Side-chain swaps in a nanobody designed against Rikenellaceae thioredoxin

Target, thioredoxin from Rikenellaceae: MNNFKQTISRTTPTLVDFYATWCGPCRTMHPILDRLAETLGSRVTILRYDIDDPQNAELVAEHSVRSVPTLVLYRAGRVAWRGSGVVSADHLADIIARIEKER

Starting binder, a nanobody (VHH): EVQLVESGGGLVQAGGSLRLFCAASGFTPFDWDSAWLRQAPGKRREWVALIYPPDNYSYADSVKDRFTISRDNAKNTVSLQMNSLKPEDTAIYFCARETDTGSFLWGQGTQVTVSS

Predicted complex (target, then binder):
């Protein structure tokens, strides 16, 4: 969708979650991201992409995704943080708060 | 530096057998969830077989009773025995393994081609 590039270009942080349906840790991460979205509201946009969906193949390749879950935090069109594996909502909130202050 | 290397792929006639191996380096020798995945050209990557500690196994319906996943913790390897192979099993097969950070990593894959 054309929305990806527009969304990641915003000054509001965008957290991108690359996941797979067969991945247990990815299933653990999804409710954590739901809680993060509830807590932060409009301070963060969360996008989720299934790496096994052929429609996402180009996006997955552009991000060099070789593990799941892979989390990428964008701000103003630039990668501000990237991680792999399960990350707590509190840890993600701290990272987002730091990025918000880096004007 | 963690790596997974798949091997044992090749060309085989329908009805034949192959055994795939997955060697892991940079992983600690703990019991980790492991999987085999496959992807045919132009198709969605699909899960084939899964092993969870201590001895839980799960298989996709399409391979049940024909494929067997196994683990050798002493050698830090996972293998996939594939019997009664069919042309629809033709795919690149990937080994995937859970990391200590709660992610799954996969290798470059090994080609399996089953001719009729």
């Amino acid at each position: 969708m054309n929305n990806f590039k527009q969304t990641i270009s915003r000054t509001t942080p965008t957290l991108v979650d690359f996941y797979a349906t067969w991945c247990g840790p990815c299933r653990t991460m999804h409710p954590i991201l739901d809680r993060l979205a509830e807590t932060l509201g409009s301070r963060v946009t969360i996008l989720r992409y299934d790496i096994d969906d052929p429609q996402n193949a180009e996006l997955v390749a552009e991000h060099s995704v070789r593990s799941v879950p892979t989390l990428v935090l964008y701000r103003a069109g630039r990668v501000a943080w990237r991680g792999s594996g399960v990350v707590s909502a509190d840890h993600l909130a701290d990272i987002i708060a730091r990025i918000e202050k880096e004007r | 530096e963690v790596q997974l290397v798949e091997s044992g792929g090749g060309l085989v006639q329908a009805g034949g057998s192959l055994r795939l191996f997955c060697a892991a380096s940079g992983f600690t020798p703990f019991d980790w969830d492991s999987a085999w995945l496959r992807q045919a050209p132009g198709k969605r990557r699909e899960w084939v077989a899964l092993i969870y500690p201590p001895d839980n196994y799960s298989y996709a319906d399409s391979v049940k009773d024909r494929f067997t996943i196994s683990r050798d913790n002493a050698k830090n390897t996972v293998s996939l025995q594939m019997n009664s192979l069919k042309p629809e099993d033709t795919a690149i097969y990937f080994c995937a393994r859970e990391t200590d950070t709660g992610s799954f990593l996969w290798g470059q894959g090994t080609q399996v081609t089953v001719s009729s």

The target site consists mostly of loops, around Trp22 to Pro25, Asp50 to Asp53, Val65 to Pro69 and Ser84 to Val87. The binder's framework places Leu37, Trp47 and Trp106 against target Trp22, and pairs Arg44 and Arg45 with target Asp50 and Asp52. Its third complementarity-determining loop, CDR3, forms main-chain hydrogen bonds with target Val68 and Val86. Numbering is sequential along each chain and follows no antibody scheme. All structures and effects on binding are computed, not measured. Each variant applies its swaps to the binder that is the best design so far.

(1) The swaps p.Gly102Leu and p.Ser103Pro have a negative predicted effect. The original CDR3 residues only brush the target around Pro25, Pro69 and Gly85, and the variant cannot be placed reliably. Proline restricts the backbone and removes an amide hydrogen, which may disturb the loop.

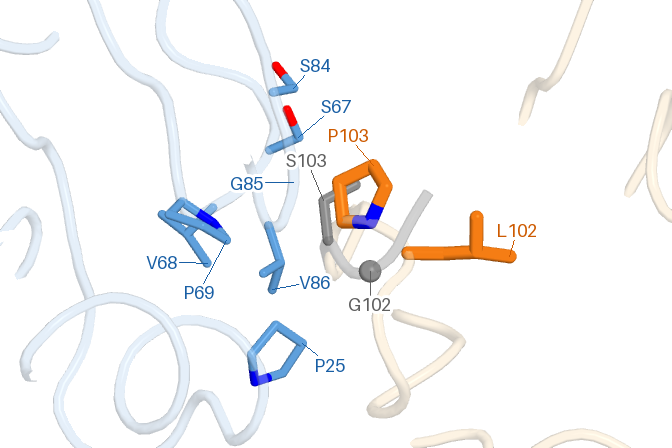
Binder p.Ser103Pro and p.Gly102Leu, with old side chains gray and new ones orange, near target Pro25, Pro69 and Val86 in blue. Each close-up shows one of several predicted models, with close polar atoms joined by dashes; the text goes by what most predictions agree on, which may be fewer bonds.

(2) With p.Gly102Val and p.Ser103Asn, the predicted effect is neutral. Light contacts become firmer: Val102 packs against target Pro25 and Val86, and Asn103 hydrogen-bonds to target Ser84. The main-chain bond to target Val86 passes from binder Thr101 to Val102, so gains and losses may cancel.

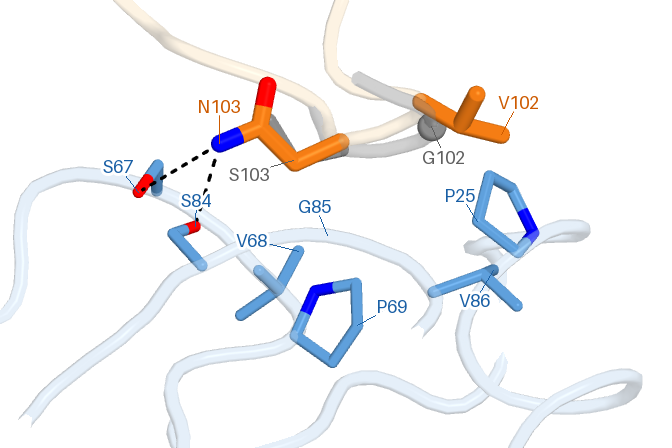
Binder p.Ser103Asn and p.Gly102Val beside target Pro25, Ser84 and Val86.

(3) Combining p.Glu98Tyr, p.Ser103Thr and p.Phe104Asn gives a negative predicted effect. No dependable pose emerges. Of the replaced residues, Phe104 is the most engaged, covering target Trp22, Cys23 and Pro25, and a small polar amide probably suits this hydrophobic patch poorly.

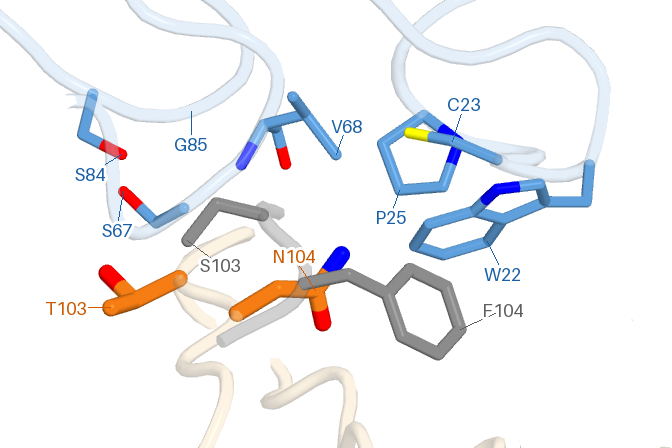
Binder p.Phe104Asn and p.Ser103Thr, laid onto the earlier design's pose, near target Trp22, Pro25 and Ser84.

(4) For p.Glu98Ile with p.Phe104Lys, the predicted effect is negative. Binder Glu98 only grazes target Pro25, so exchanging the ring at 104 for a charge beside nonpolar surface is the likelier cause. The variant's placement is too uncertain to confirm this.

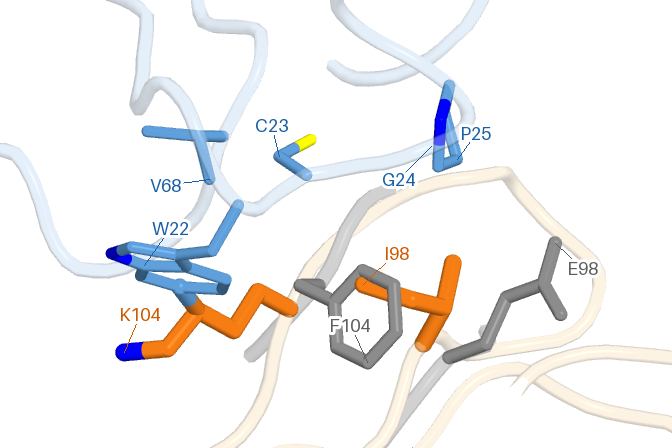
Binder p.Phe104Lys and p.Glu98Ile near target Trp22, Cys23 and Pro25.

(5) A variant carrying p.Ser103Pro, p.Phe104Gln and p.Leu105Tyr shows a negative predicted effect. It alters Phe104's nonpolar face and Leu105, which rests on target Ser67, while constraining the backbone. Without a trustworthy pose, these possible causes cannot be separated.

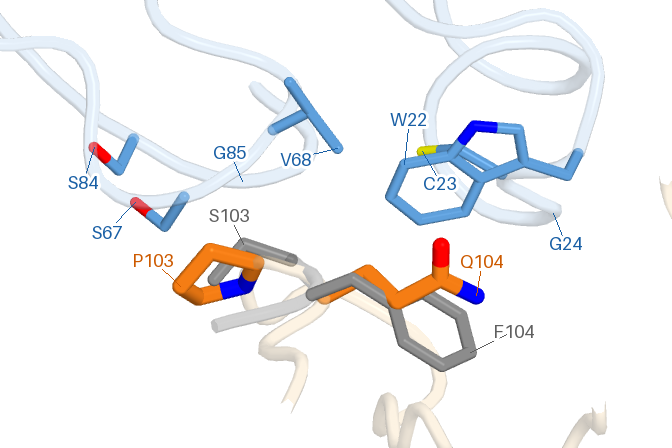
Binder p.Phe104Gln and p.Ser103Pro with target Trp22, Ser67 and Val68.

(6) The pair p.Tyr52Gln and p.Ser103Thr leaves the prediction essentially unchanged. In CDR2, position 52 gives up a faint contact with target Arg27. Thr103, a methyl group larger than serine, settles against target Ser84 and Gly85, and binder Ala96 meets target Trp22. Loss of the Thr101 bond to target Val86 may offset this packing.

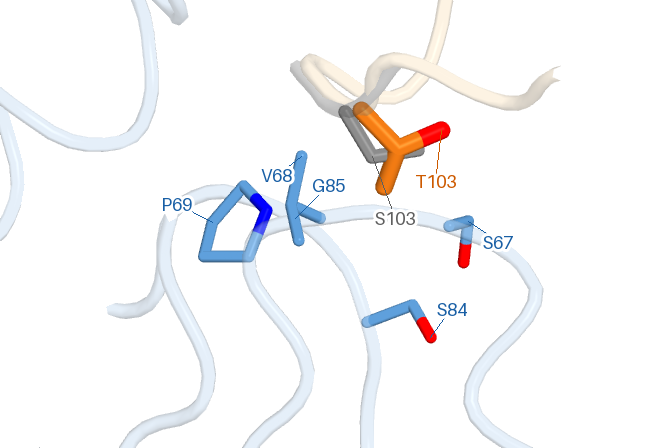
Binder p.Ser103Thr near target Pro69, Ser84 and Gly85.

(7) The predicted effect of p.Thr101Leu with p.Leu105Glu is neutral. Leu101 keeps the main-chain bond to target Val86, which needs no particular side chain. Glu105 lies against target Ser67 as leucine does, suggesting that this position can accommodate a charge.

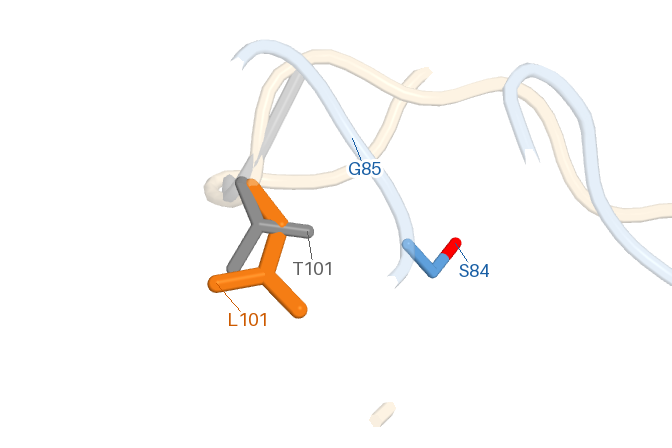
Binder p.Thr101Leu beside target Ser84 and Gly85.

(8) Together, p.Gly102Leu, p.Ser103Thr and p.Leu105Phe have a neutral predicted effect. Leu102 adds packing against target Pro25 and Val86, Thr103 bonds to the backbone of target Gly85, and Phe105 reaches target Arg66 as well as Ser67. Binder Thr101 loses its bond to target Val86, possibly balancing these additions.

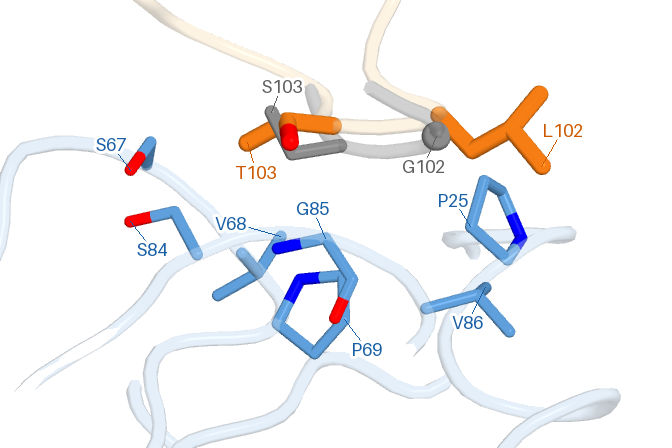
Binder p.Ser103Thr and p.Gly102Leu with target Pro25, Gly85 and Val86.

(9) Pairing p.Ser103Leu with p.Phe104Trp has a negative predicted effect. Two neighbouring side chains grow at once and may crowd the space between target Pro25, Val68 and Gly85, where binder Ser103 sits. The pose is unreliable, so neither swap can be singled out.

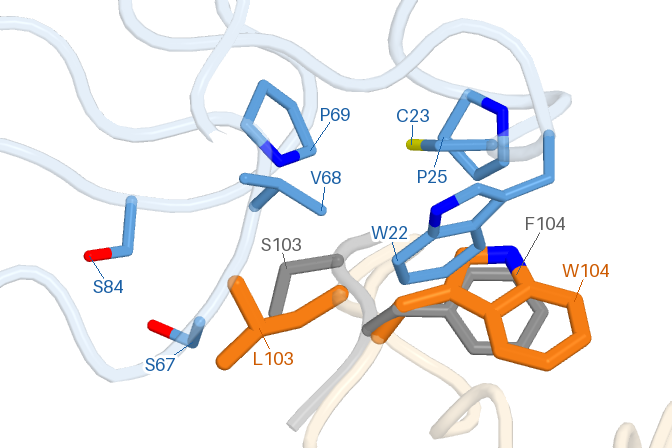
Binder p.Phe104Trp and p.Ser103Leu near target Trp22, Pro25 and Val68.

(10) With p.Tyr52Phe and p.Thr101Ser, the prediction is about the same, and the starting sequence remains the best design so far. Position 52 loses its marginal contact with target Arg27, while Ser101 preserves the main-chain bond to target Val86. Little at the interface changes.

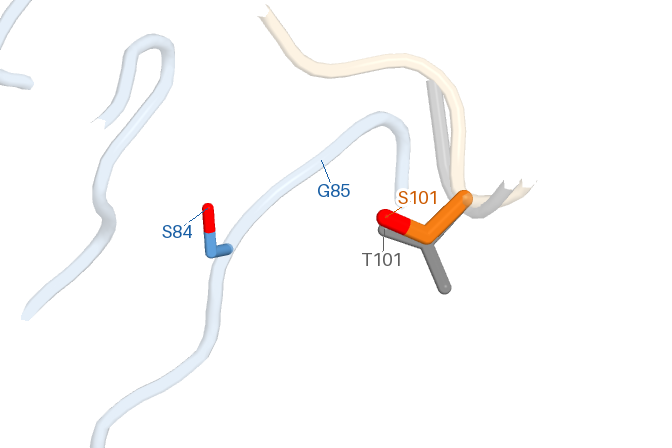
Binder p.Thr101Ser beside target Ser84 and Gly85.

(11) The swaps p.Asn56Ser and p.Gly102Leu have a positive predicted effect, and both are carried forward. Position 56, in CDR2, has no lasting target contact before or after. Where glycine offers almost no surface, Leu102 packs against target Pro25 and Val86 and bonds to the latter's main chain. Binder Ala96 also meets target Trp22. Unlike in variant 8, binder Ser103 and the Thr101 bond remain, which may let the added hydrophobic packing count.

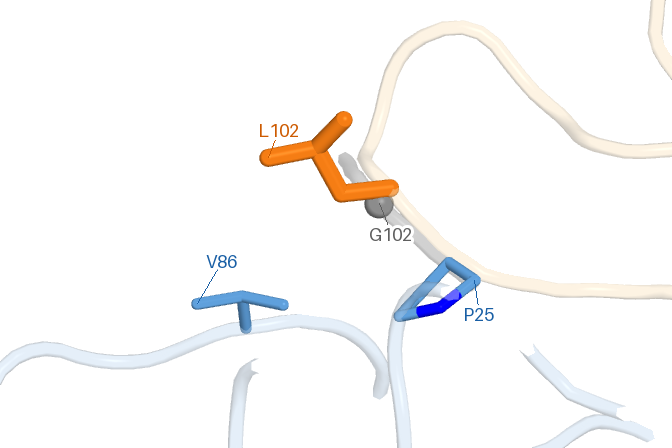
Binder p.Gly102Leu with target Pro25 and Val86.

(12) For p.Ser34Met, p.Tyr52Lys and p.Phe104Trp, the predicted effect is strongly positive, making this the best design so far. Trp104 retains packing with target Trp22 and Pro25 and the main-chain bond to Val68, but leaves Cys23. The framework contacts shift: binder Arg45 trades packing on target Asp52 for a backbone hydrogen bond and reaches target Trp22, which binder Ala96 leaves, while binder Trp47 bonds to that tryptophan's backbone. The larger indole may seat the binder better when serine precedes it, unlike in variant 9. Positions 34 and 52 make no stable target contact, but could contribute indirectly.

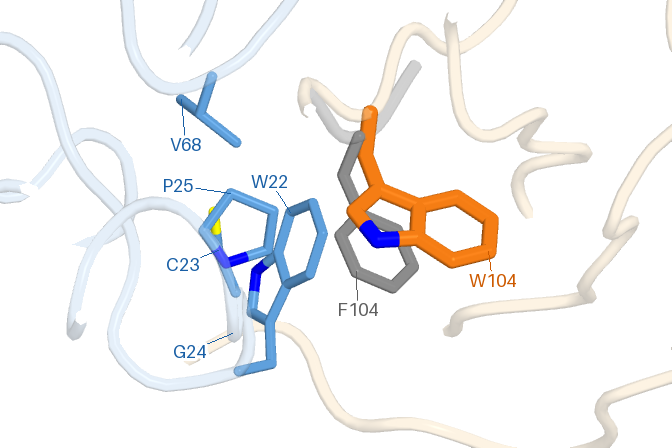
Binder p.Phe104Trp near target Trp22, Pro25 and Val68.

(13) Introducing p.Asp33Pro and p.Thr101Gly gives a positive predicted effect, and both are kept. The contacts do not explain it. Position 33, in CDR1, stays off the interface, and Gly101 gives up hydrogen bonds to target Ser84 and Val86, merely grazing Pro25. Binder Leu102 and Ser103 lose packing on target Pro25 and a bond to target Ser84, respectively, although binder Arg45 regains packing on target Asp52. Altered loop geometry is one possibility.

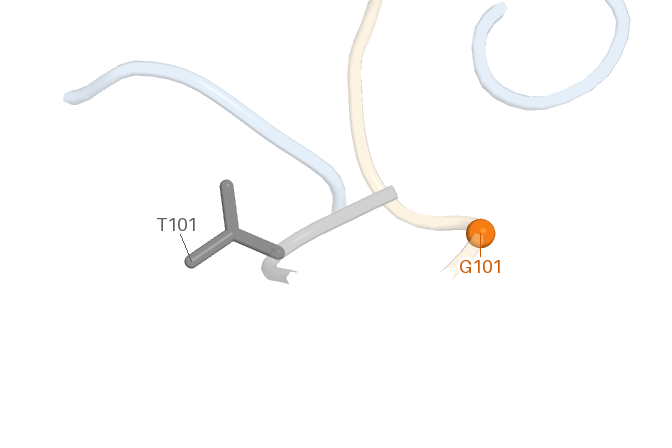
Binder p.Thr101Gly, with the old binder laid onto the new pose and no target residue near enough to draw.

(14) The predicted effect of p.Glu98Phe with p.Leu102Gln is negative. Neither residue at 98 engages the target steadily. Gln102 keeps the main-chain bond to target Val86 and adds another hydrogen bond, but loses leucine's packing there. Binder Trp47 also releases target Trp22, and binder Arg45 stops packing on target Asp52. The extra polar bond apparently does not cover these losses.

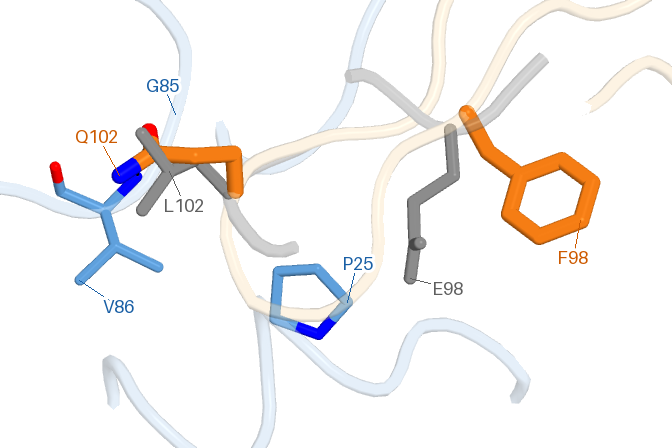
Binder p.Leu102Gln and p.Glu98Phe near target Pro25, Gly85 and Val86.

(15) With p.Ser103Pro and p.Trp104Tyr, the predicted effect is strongly negative. The indole lying on target Trp22 and Pro25 is gone, and no reliable arrangement results. Proline may also distort the backbone next to the bond with target Val68, consistent with variants 1 and 5.

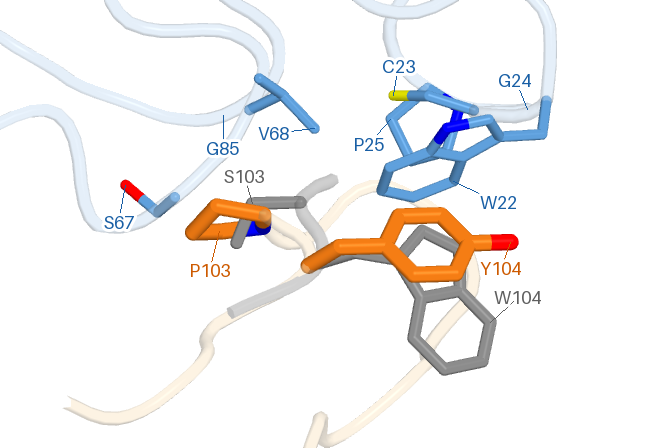
Binder p.Trp104Tyr and p.Ser103Pro with target Trp22, Pro25 and Val68.

(16) The pair p.Ser103Ala and p.Leu105Pro has a strongly negative predicted effect. Ser103 touches the target only lightly, whereas Leu105 rests on target Ser67, between binder residues whose backbones bond to target Val68 and Arg66. Proline plausibly disrupts that stretch, although the variant's pose is too uncertain to show it.

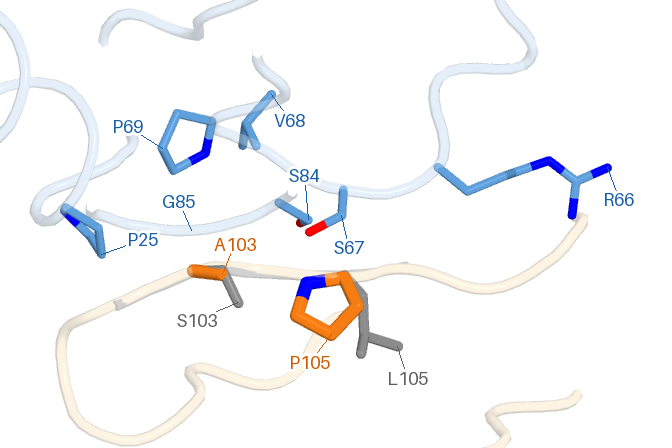
Binder p.Ser103Ala and p.Leu105Pro beside target Arg66, Ser67 and Val68.

(17) Combining p.Pro29Val, p.Ser103Phe and p.Trp104Tyr produces a large negative predicted effect. The complex cannot be modelled with confidence. Binder Pro29 has no stable target contact to lose, so bulk at 103, as in variant 9, and removal of the indole from target Trp22 are likelier causes.

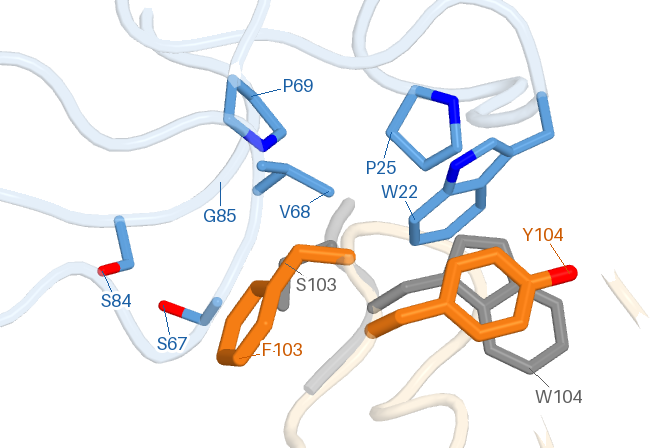
Binder p.Trp104Tyr and p.Ser103Phe near target Trp22, Pro25 and Ser84.

(18) For p.Ser56Arg with p.Trp104Tyr, the predicted effect is strongly negative. Position 56 remains off the interface, and Tyr104 keeps tryptophan's contacts with target Trp22, Pro25 and Val68. Only binder Arg45's packing on target Asp52 is lost, which hardly explains so large a change. Tyr104 is shared with variants 15 and 17, suggesting that its hydroxyl or shape suits this nonpolar patch poorly.

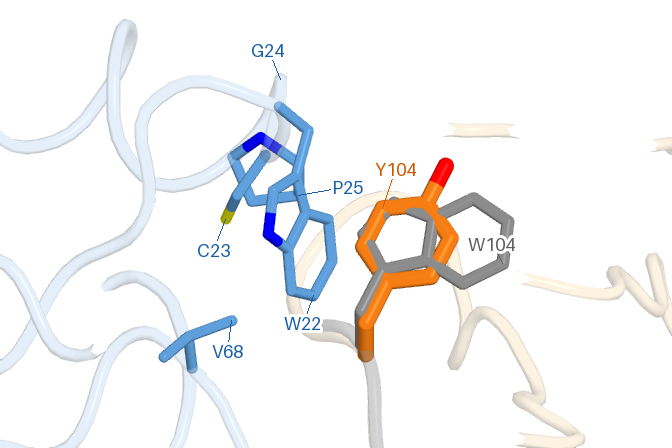
Binder p.Trp104Tyr beside target Trp22, Pro25 and Val68.

(19) The swaps p.Leu102Arg and p.Leu105Met have a positive predicted effect, and both are retained. Arg102 keeps leucine's packing and main-chain bond with target Val86 and adds a hydrogen bond to its backbone. Arginine's long aliphatic stem and polar tip may thus combine what leucine and glutamine offer separately. Met105 takes over the contact with target Ser67 and may share the credit.

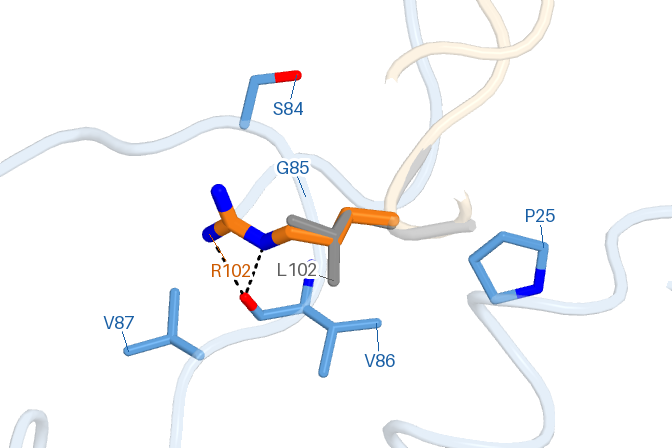
Binder p.Leu102Arg near target Gly85, Val86 and Val87.

Variant 19 is the best design overall: EVQLVESGGGLVQAGGSLRLFCAASGFTPFDWPMAWLRQAPGKRREWVALIKPPDSYSYADSVKDRFTISRDNAKNTVSLQMNSLKPEDTAIYFCARETDGRSWMWGQGTQVTVSS

It carries p.Asp33Pro, p.Ser34Met, p.Tyr52Lys, p.Asn56Ser, p.Thr101Gly, p.Gly102Arg, p.Phe104Trp and p.Leu105Met. Relative to the start, the predicted effect is strongly positive, and the interface is modelled with confidence.

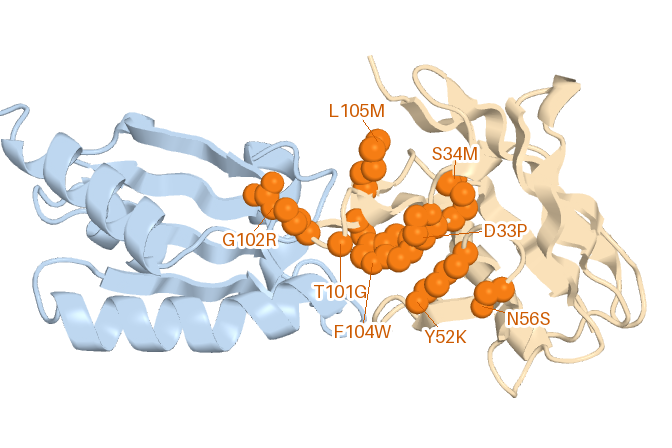
The whole final complex, with the target pale blue, the binder pale orange and side chains that differ from the start as orange spheres.

Against this target, the predictions favor a binder that surrounds target Trp22 with largely nonpolar surface, here from Leu37, Trp47, Trp104 and Trp106. They also favor positive side chains at binder 44 and 45, facing target Asp50, Asp52 and Asp53, and a backbone at binder 102, 104 and 106 that pairs with target Val86, Val68 and Arg66. The framework positions are never swapped, so their role rests on modelled contacts alone.

Within CDR3, the predictions favor tryptophan at 104, with phenylalanine workable, and a side chain at 102 that packs on target Val86, such as leucine or arginine. Position 103 appears best kept small and polar, while 101 and 105 accept varied side chains. They disfavor variants with proline at 103 or 105, bulky hydrophobic residues at 103, or asparagine, glutamine, lysine or tyrosine at 104. Because every variant combines swaps, each of these preferences is an inference.